# Designing a minibinder for a Treponema helix-turn-helix protein

The target is a helix-turn-helix domain-containing protein from Treponema, and the sequence used here may be just one domain of it. Its binding site is mostly helical, mixing nonpolar and charged side chains.

Target sequence: MNFWKKVDSELAYLGKTRKELANAMGFDAAIISFGIKRNSIPAADTALKVSRFLGVSLDYLLDMCEEENQNSKNPLNSKISEIENKLRRFSDSDLNAVLTMVKALNEKYS

Starting binder, 80 residues: SKKEKKNAELEKEAFEQVEALYKQARRLVRAELRKGRKEGIKPGSPAGRAIMMAIHLIIADNFLLMLDKIEEYHAKLKAQ

In silico complex, binder last:
């Protein structure tokens, strides 16, 4: 699947526009439509910044899902990125509650 | 105090919800492992990797749900 098509799909999920992404990245929004048409992948640093803006893994956007290496499946990477984003936004008290409950479960069921 | 009792009740409710989610995830993971053994699926095969992917997704989904419950718990504490 096309890198920029996946970007477009994630923007729609987030309720964000191509212009919002382009402004955040510092490039012209037309790059997105050209990338879709040409099935192009941007430079690695740009691709990483785009993945961070969308809250998904770079592997997901690159559609790399093979057992060996360069292709990876991305449902898991998307979930991991979502977990990371939630934890990053948690207060110290929220994080302490997570740790306390995980410890209690481990003690009860170990 | 009255507020301390309410907070303890909210914490107990949150833990019970998190515990229920944990038990469900354990059940689903064990089911995936049993499926692999019953079908003779070899470790490292494409089918074996699919089973491991399913397990990782179950765990990730469960943890997201747990985080949501903890957020709800703290929102209830603030609303007190």
């Amino acid at each position: 699947m096309n890198f920029w098509k996946k970007v477009d799909s994630e923007l729609a999920y987030l309720g964000k526009t191509r212009k919002e992404l382009a402004n955040a990245m510092g490039f012209d929004a037309a790059i997105i439509s050209f990338g879709i048409k040409r099935n192009s992948i941007p430079a690695a640093d740009t691709a990483l910044k785009v993945s961070r803006f969308l809250g998904v893994s770079l592997d997901y956007l690159l559609d790399m899902c093979e057992e060996e290496n360069q292709n990876s499946k991305n449902p898991l990477n998307s979930k991991i990125s979502e977990i990371e984003n939630k934890l990053r936004r948690f207060s110290d008290s929220d994080l302490n509650a997570v740790l306390t409950m995980v410890k209690a479960l481990n003690e009860k069921y170990s | 105090s009255k507020k301390e009792k309410k907070n303890a009740e909210l914490e107990k409710e949150a833990f019970e919800q998190v515990e229920a989610l944990y038990k469900q995830a354990r059940r689903l993971v064990r089911a995936e492992l049993r499926k692999g053994r019953k079908e003779g699926i070899k470790p490292g095969s494409p089918a074996g990797r699919a089973i491991m992917m399913a397990i990782h997704l179950i765990i990730a989904d469960n943890f997201l749900l747990m985080l949501d419950k903890i957020e709800e718990y703290h929102a209830k504490l603030k609303a007190q």

None of these binders has been made or assayed, so every structure and outcome is computed. Each variant is compared with the template, the best design up to that point.

## Variant 1

Problem: What do R49Q, L64V and I70Q do to the starting binder?

Solution: Predicted affinity falls sharply, and no reliable complex emerges. Binder Arg49 has no steady contact, but Leu64 lies against target Glu82, Ile83 and Lys86, and Ile70 against Ala97, Val98 and Met101. Shortening one nonpolar side chain and making the other polar probably spoils this packing.

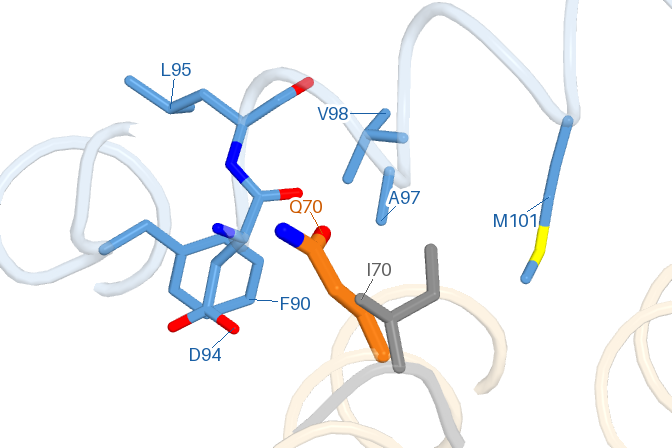
I70Q, overlaid on the template's pose near target Ala97, Val98 and Met101, with the old side chain gray, the new one orange and target residues blue. In every panel, a dashed line is a polar contact in that particular model; only those that persist from model to model count as bonds in the text.

## Variant 2

Problem: How does the binder fare with E19I, D61K and E71Q?

Solution: The predicted loss is large, leaving the pose uncertain. Binder Glu19, Asp61 and Glu71 form salt bridges with target Lys108, Lys79 and Lys86, respectively. All three acids disappear, and the new lysine may also repel Lys79.

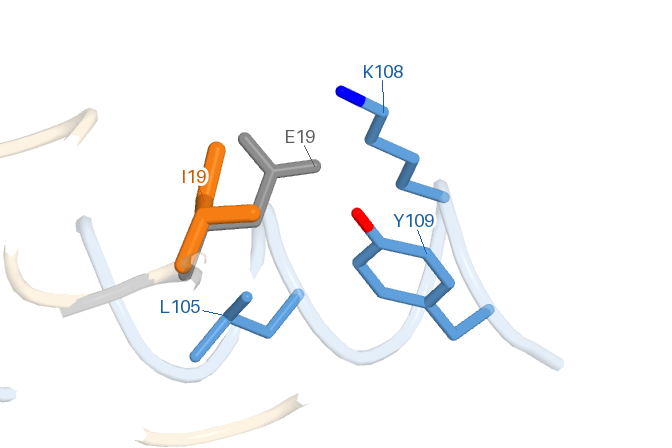
E19I beside target Leu105, Lys108 and Tyr109.

## Variant 3

Problem: What follows from H56T, A60Y and L64K?

Solution: Computed binding drops steeply, with no dependable pose. Binder His56 touches target Leu76, and Ala60 touches Lys79. Tyrosine may be too bulky there, while lysine at 64 would bring positive charge near target Lys86.

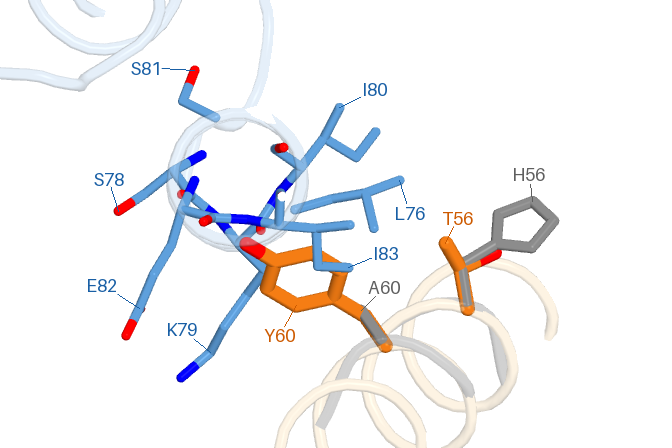
A60Y and H56T, overlaid on the template's pose near target Leu76, Lys79 and Ile83.

## Variant 4

Problem: What is the effect of P46R, A50K and H74S?

Solution: Predicted affinity rises, and all three replacements enter the template. Binder Pro46 has no steady contact, whereas arginine forms a salt bridge with target Glu68 and hydrogen bonds to the backbone of Leu54 and Gly55. Position 50 still has no lasting partner. Ser74 gives up histidine's packing on target Ser93 and Asp94 but keeps the hydrogen bond to Asp94, and binder Tyr73 picks up target Met101. The new contacts plausibly help, though this variant cannot apportion credit.

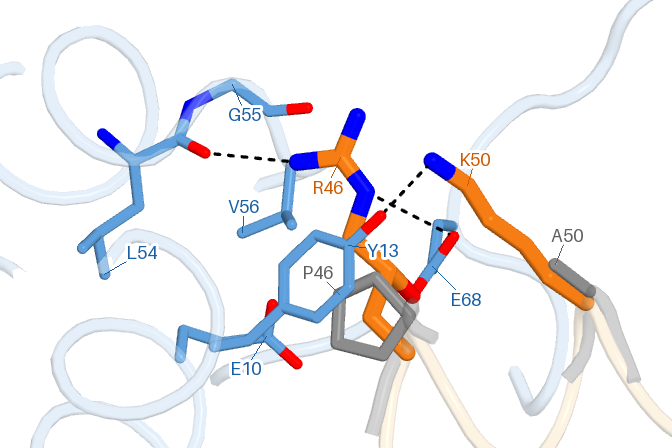
P46R and A50K near target Leu54, Gly55 and Glu68, with the old binder overlaid on the new pose.

## Variant 5

Problem: What happens with F15W, Y22F and H56N?

Solution: The trio is predicted to stabilize the complex and is carried forward. The larger ring of binder Trp15 reaches target Met101 as well as Ala104 and Leu105. Phe22 still meets target Leu105 and Tyr109, and Asn56 still meets Leu76. Binder Arg26, Leu64 and Leu67 gain contacts, while Glu19 and Tyr73 lose some. Broader nonpolar coverage may contribute, but no replacement is isolated.

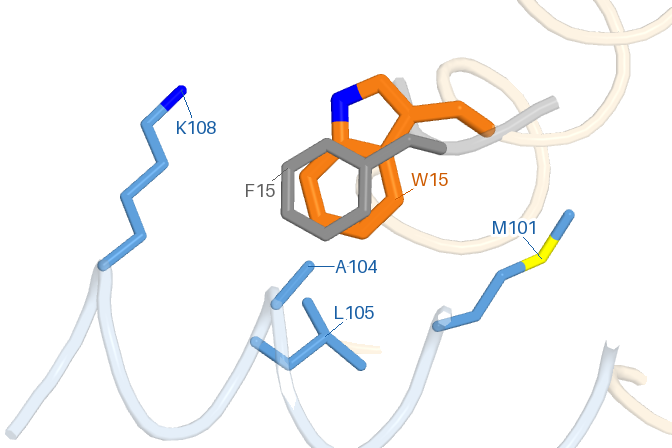
F15W beside target Met101, Ala104 and Leu105.

## Variant 6

Problem: What does V18A do on its own?

Solution: Computed binding goes down. Both side chains touch target Met101, but alanine probably fills the space less well. Binder Met66 gains contact with Met101, while the distant Arg49 loses its hydrogen bond and packing with target Tyr60.

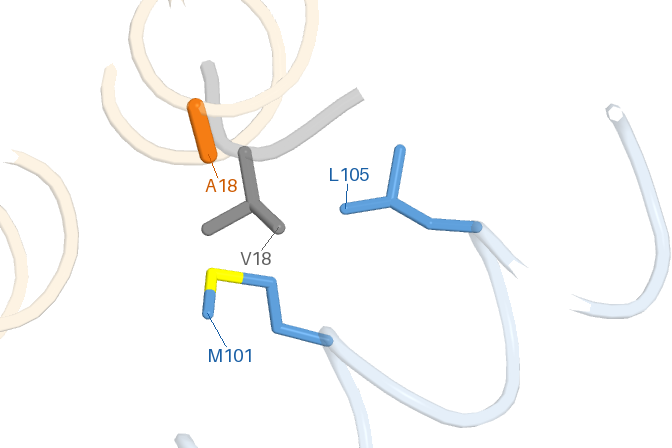
V18A beside target Met101 and Leu105.

## Variant 7

Problem: How do E19W, M53Q and S74N affect the complex?

Solution: They are predicted to destabilize it severely, and its arrangement becomes uncertain. Tryptophan cannot reproduce binder Glu19's salt bridge to target Lys108. Glutamine puts a polar group where Met53 meets target Leu76, and asparagine changes the hydrogen-bonding partner of target Asp94. Any of these could contribute.

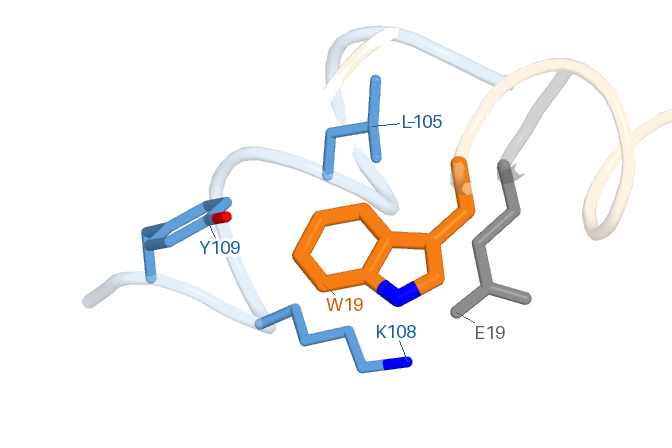
E19W beside target Leu105, Lys108 and Tyr109.

## Variant 8

Problem: What comes of A60T, D61W and F63R?

Solution: A large predicted loss follows, without a trustworthy pose. Binder Ala60 and Asp61 both contact target Lys79, so the replacements add bulk and remove a salt bridge there. Arginine also brings charge to where Phe63 meets target Ile83 and Val98, probably a poor match.

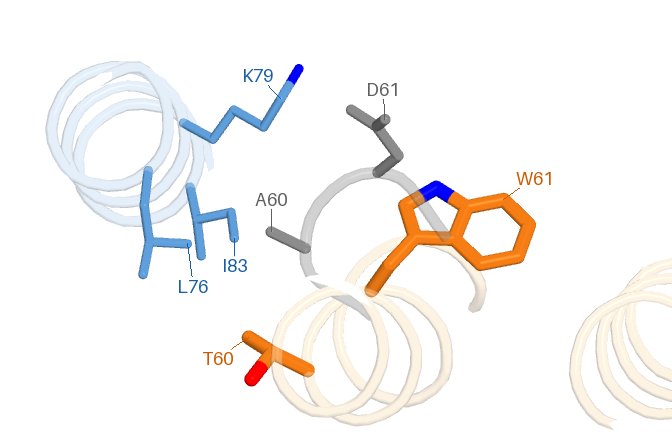
D61W and A60T, overlaid on the template's pose near target Leu76, Lys79 and Ile83.

## Variant 9

Problem: How does the binder respond to E19D, R46K and I70V?

Solution: Predicted affinity is about level, so the template stays. Binder Asp19 preserves the bonds to target Lys108 and Tyr109. Val70 keeps target Val98 and Met101, trading Ala97 for Asp94. In this template Arg46 touches target Glu10, Tyr13, Val56 and Glu68, and lysine holds none of them. Those contacts may be dispensable, or offset by binder Met66 reaching target Val102.

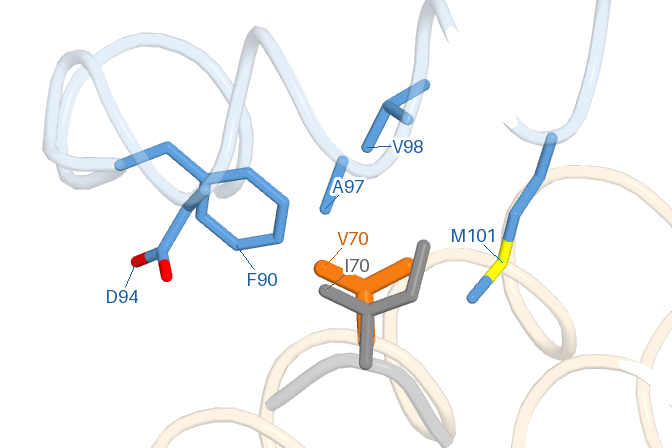
I70V beside target Asp94, Ala97, Val98 and Met101.

## Variant 10

Problem: What results from R46W, D61L and D68Y?

Solution: Predicted affinity plunges, and the model finds no convincing placement. Binder Asp61 and Asp68 can no longer pair with target Lys79 and Lys86, while tryptophan replaces a positive charge near target Glu10 and Glu68. The combined loss of complementary charges is a likely cause.

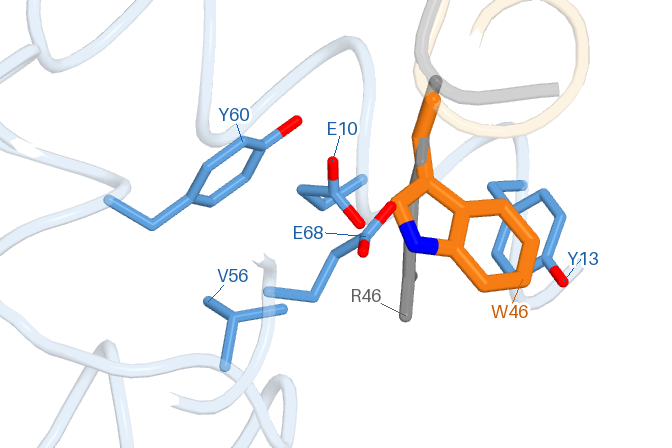
R46W, overlaid on the template's pose near target Glu10, Tyr13 and Glu68.

## Variant 11

Problem: What happens when S74H restores the original histidine?

Solution: The result is a predicted loss. Binder His74 keeps the hydrogen bond to target Asp94 and adds packing on Ser93 and Asp94, yet Arg49 loses its hold on target Tyr60. The local contacts do not explain the result, but this single replacement shows that the predictions prefer serine here.

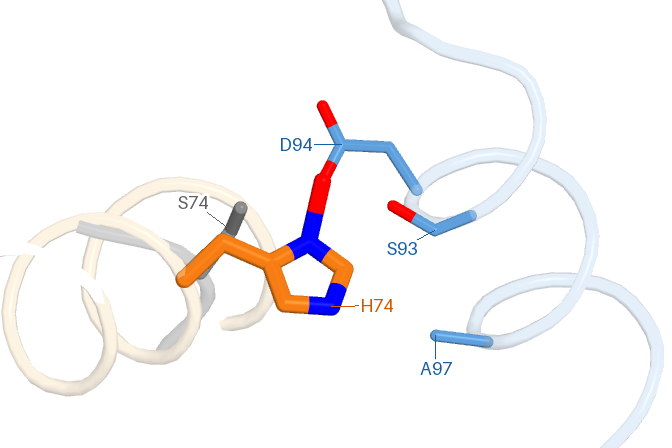
S74H beside target Ser93, Asp94 and Ala97.

## Variant 12

Problem: What difference does K50R make?

Solution: Computed binding is essentially unchanged, and lysine remains. In the current template, binder Lys50 hydrogen-bonds to target Tyr13, whereas arginine forms a salt bridge with Glu68. One polar contact seems to stand in for the other.

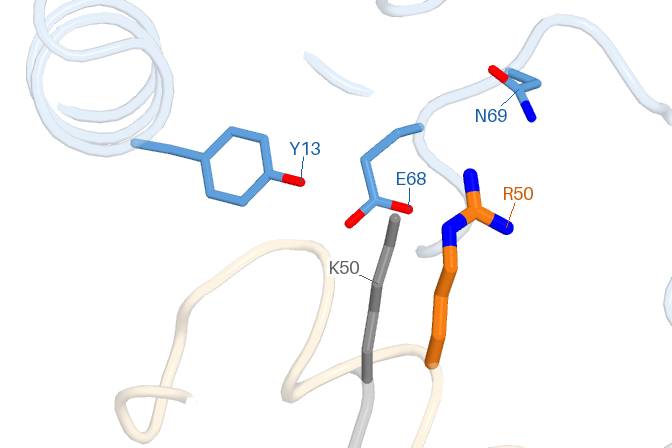
K50R beside target Tyr13 and Glu68.

## Variant 13

Problem: What do W15M, L57F and L67W do together?

Solution: Computed binding goes far down, with no reliable pose. Methionine removes binder Trp15's broad ring from target Met101, Ala104 and Leu105. Leu57 fits against target Pro75, Leu76 and Lys79, and Leu67 against Lys86, Leu87, Phe90 and Val98. Aromatic rings may crowd either spot.

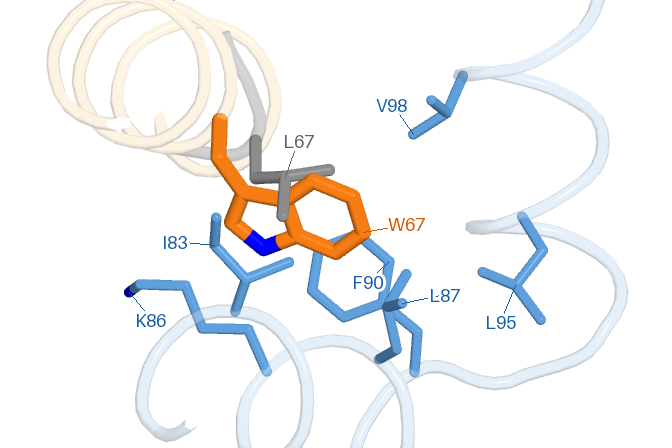
L67W beside target Lys86, Leu87, Phe90 and Val98.

## Variant 14

Problem: What is the effect of L67I alone?

Solution: Predicted affinity falls drastically, and the pose is no longer dependable. Isoleucine matches leucine in size but branches closer to the backbone. The pocket formed by target Lys86, Leu87, Phe90 and Val98 therefore appears to be selective for shape.

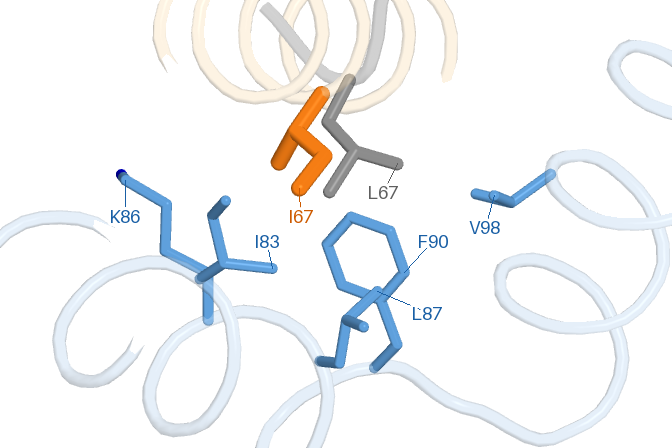
L67I beside target Ile83, Leu87, Phe90 and Val98.

## Variant 15

Problem: How does the design fare with E19Y, R46Y and D61W?

Solution: The set is predicted to destabilize the complex greatly, leaving no clear pose. Aromatic rings remove the binder's salt bridges to target Lys108 and Lys79, along with its charge beside Glu10 and Glu68. Lost pairing and added bulk could both be responsible.

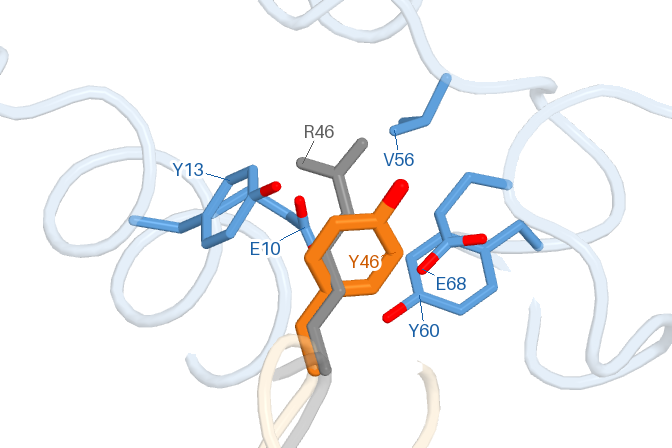
R46Y, overlaid on the template's pose near target Glu10, Tyr13 and Glu68.

## Variant 16

Problem: What follows from L67P?

Solution: The predicted loss is severe, and placement is uncertain. Proline lacks binder Leu67's reach toward target Leu87, Phe90 and Val98. With no backbone amide hydrogen, it probably also distorts the binder's second helix.

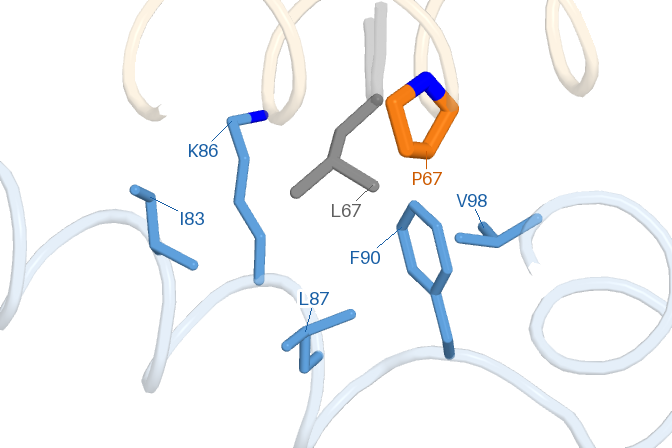
L67P, overlaid on the template's pose near target Leu87, Phe90 and Val98.

## Variant 17

Problem: What does L67Q do?

Solution: Computed binding drops sharply, without a credible pose. Glutamine suits a helix, but its polar amide would face target Leu87, Phe90 and Val98. This pocket seems to need both leucine's shape and its nonpolar character.

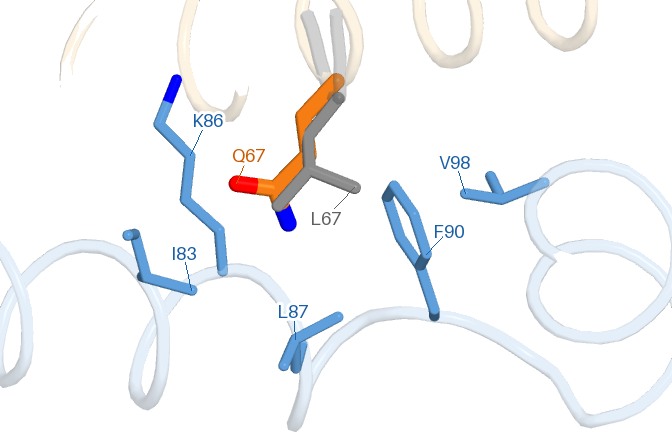
L67Q beside target Leu87, Phe90 and Val98.

## Variant 18

Problem: How does N62F affect the complex?

Solution: It brings a predicted gain and joins the template. Binder Asn62 has no steady contact, and phenylalanine only grazes target Leu105. Binder Met66 gains target Val102, while Phe63 loses Val98. The ring may help by settling neighboring side chains, although the contacts explain little.

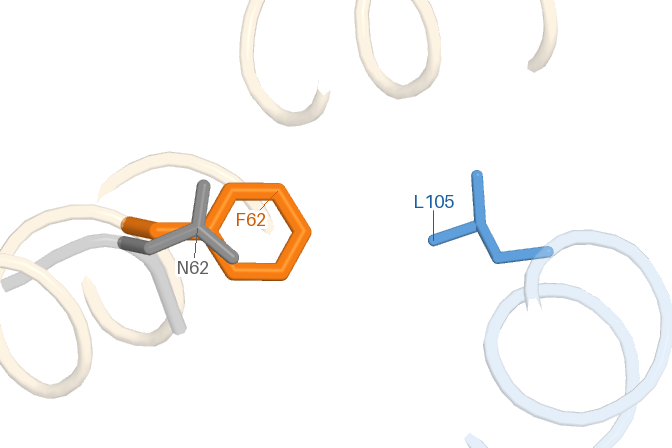
N62F beside target Leu105.

## Variant 19

Problem: What comes of E11I, L33R and D61N?

Solution: Predicted affinity holds about steady, and the template is retained. Binder positions 11 and 33 have no lasting target contact before or after. Asn61 loses the salt bridge and only brushes target Lys79, while binder Leu67 gains target Ile83 and Ile70 gains Asp94. That salt bridge thus appears dispensable in this setting.

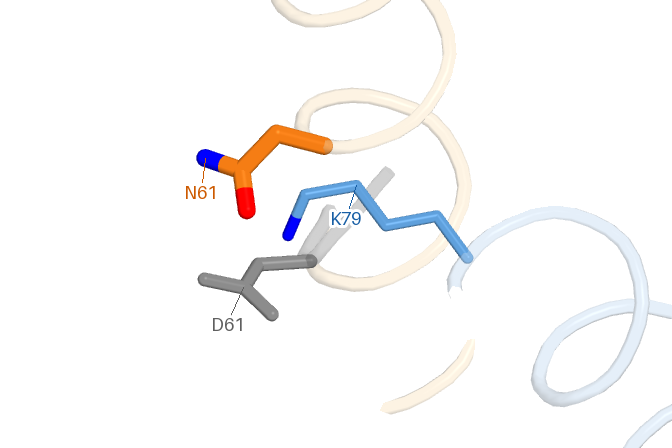
D61N beside target Lys79.

## The resulting design

Variant 18 is the best overall, carrying F15W, Y22F, P46R, A50K, H56N, N62F and H74S. Its computed binding is far better than the starting binder's, and its interface is predicted with confidence.

Final sequence: SKKEKKNAELEKEAWEQVEALFKQARRLVRAELRKGRKEGIKPGSRAGRKIMMAINLIIADFFLLMLDKIEEYSAKLKAQ

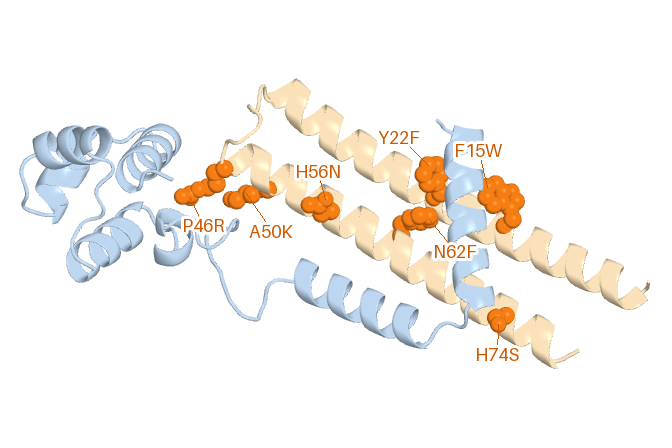
The whole final complex, with the target pale blue, the binder pale orange and side chains that differ from the start as orange spheres.

## What this target wants

The predictions favor a closely fitted nonpolar core. The clearest requirement is leucine at binder position 67, against target Leu87, Phe90 and Val98, where isoleucine, proline and glutamine each bring a large predicted loss. Valine is preferred to alanine at 18, and phenylalanine to asparagine at 62. On less direct evidence, the models favor aromatic rings at 15 and 22 by target Leu105, and nonpolar side chains at 53, 57, 63, 64 and 70.

Around that core, the predictions favor an acid at binder 19 for target Lys108 and Tyr109, and serine at 74 for Asp94. The final model also pairs binder Asp61 and Asp68 with target Lys79 and Lys86, and Arg46 and Arg49 with the acidic patch of Glu10 and Glu68. Some variation looks tolerable, including aspartate at 19, lysine at 46, arginine at 50, asparagine at 61 and valine at 70.

The models argue against polar groups in the core, extra bulk at binder 60 and 61, and removing several salt bridges at once. These warnings rest mostly on combined replacements, so they are less certain for any one position.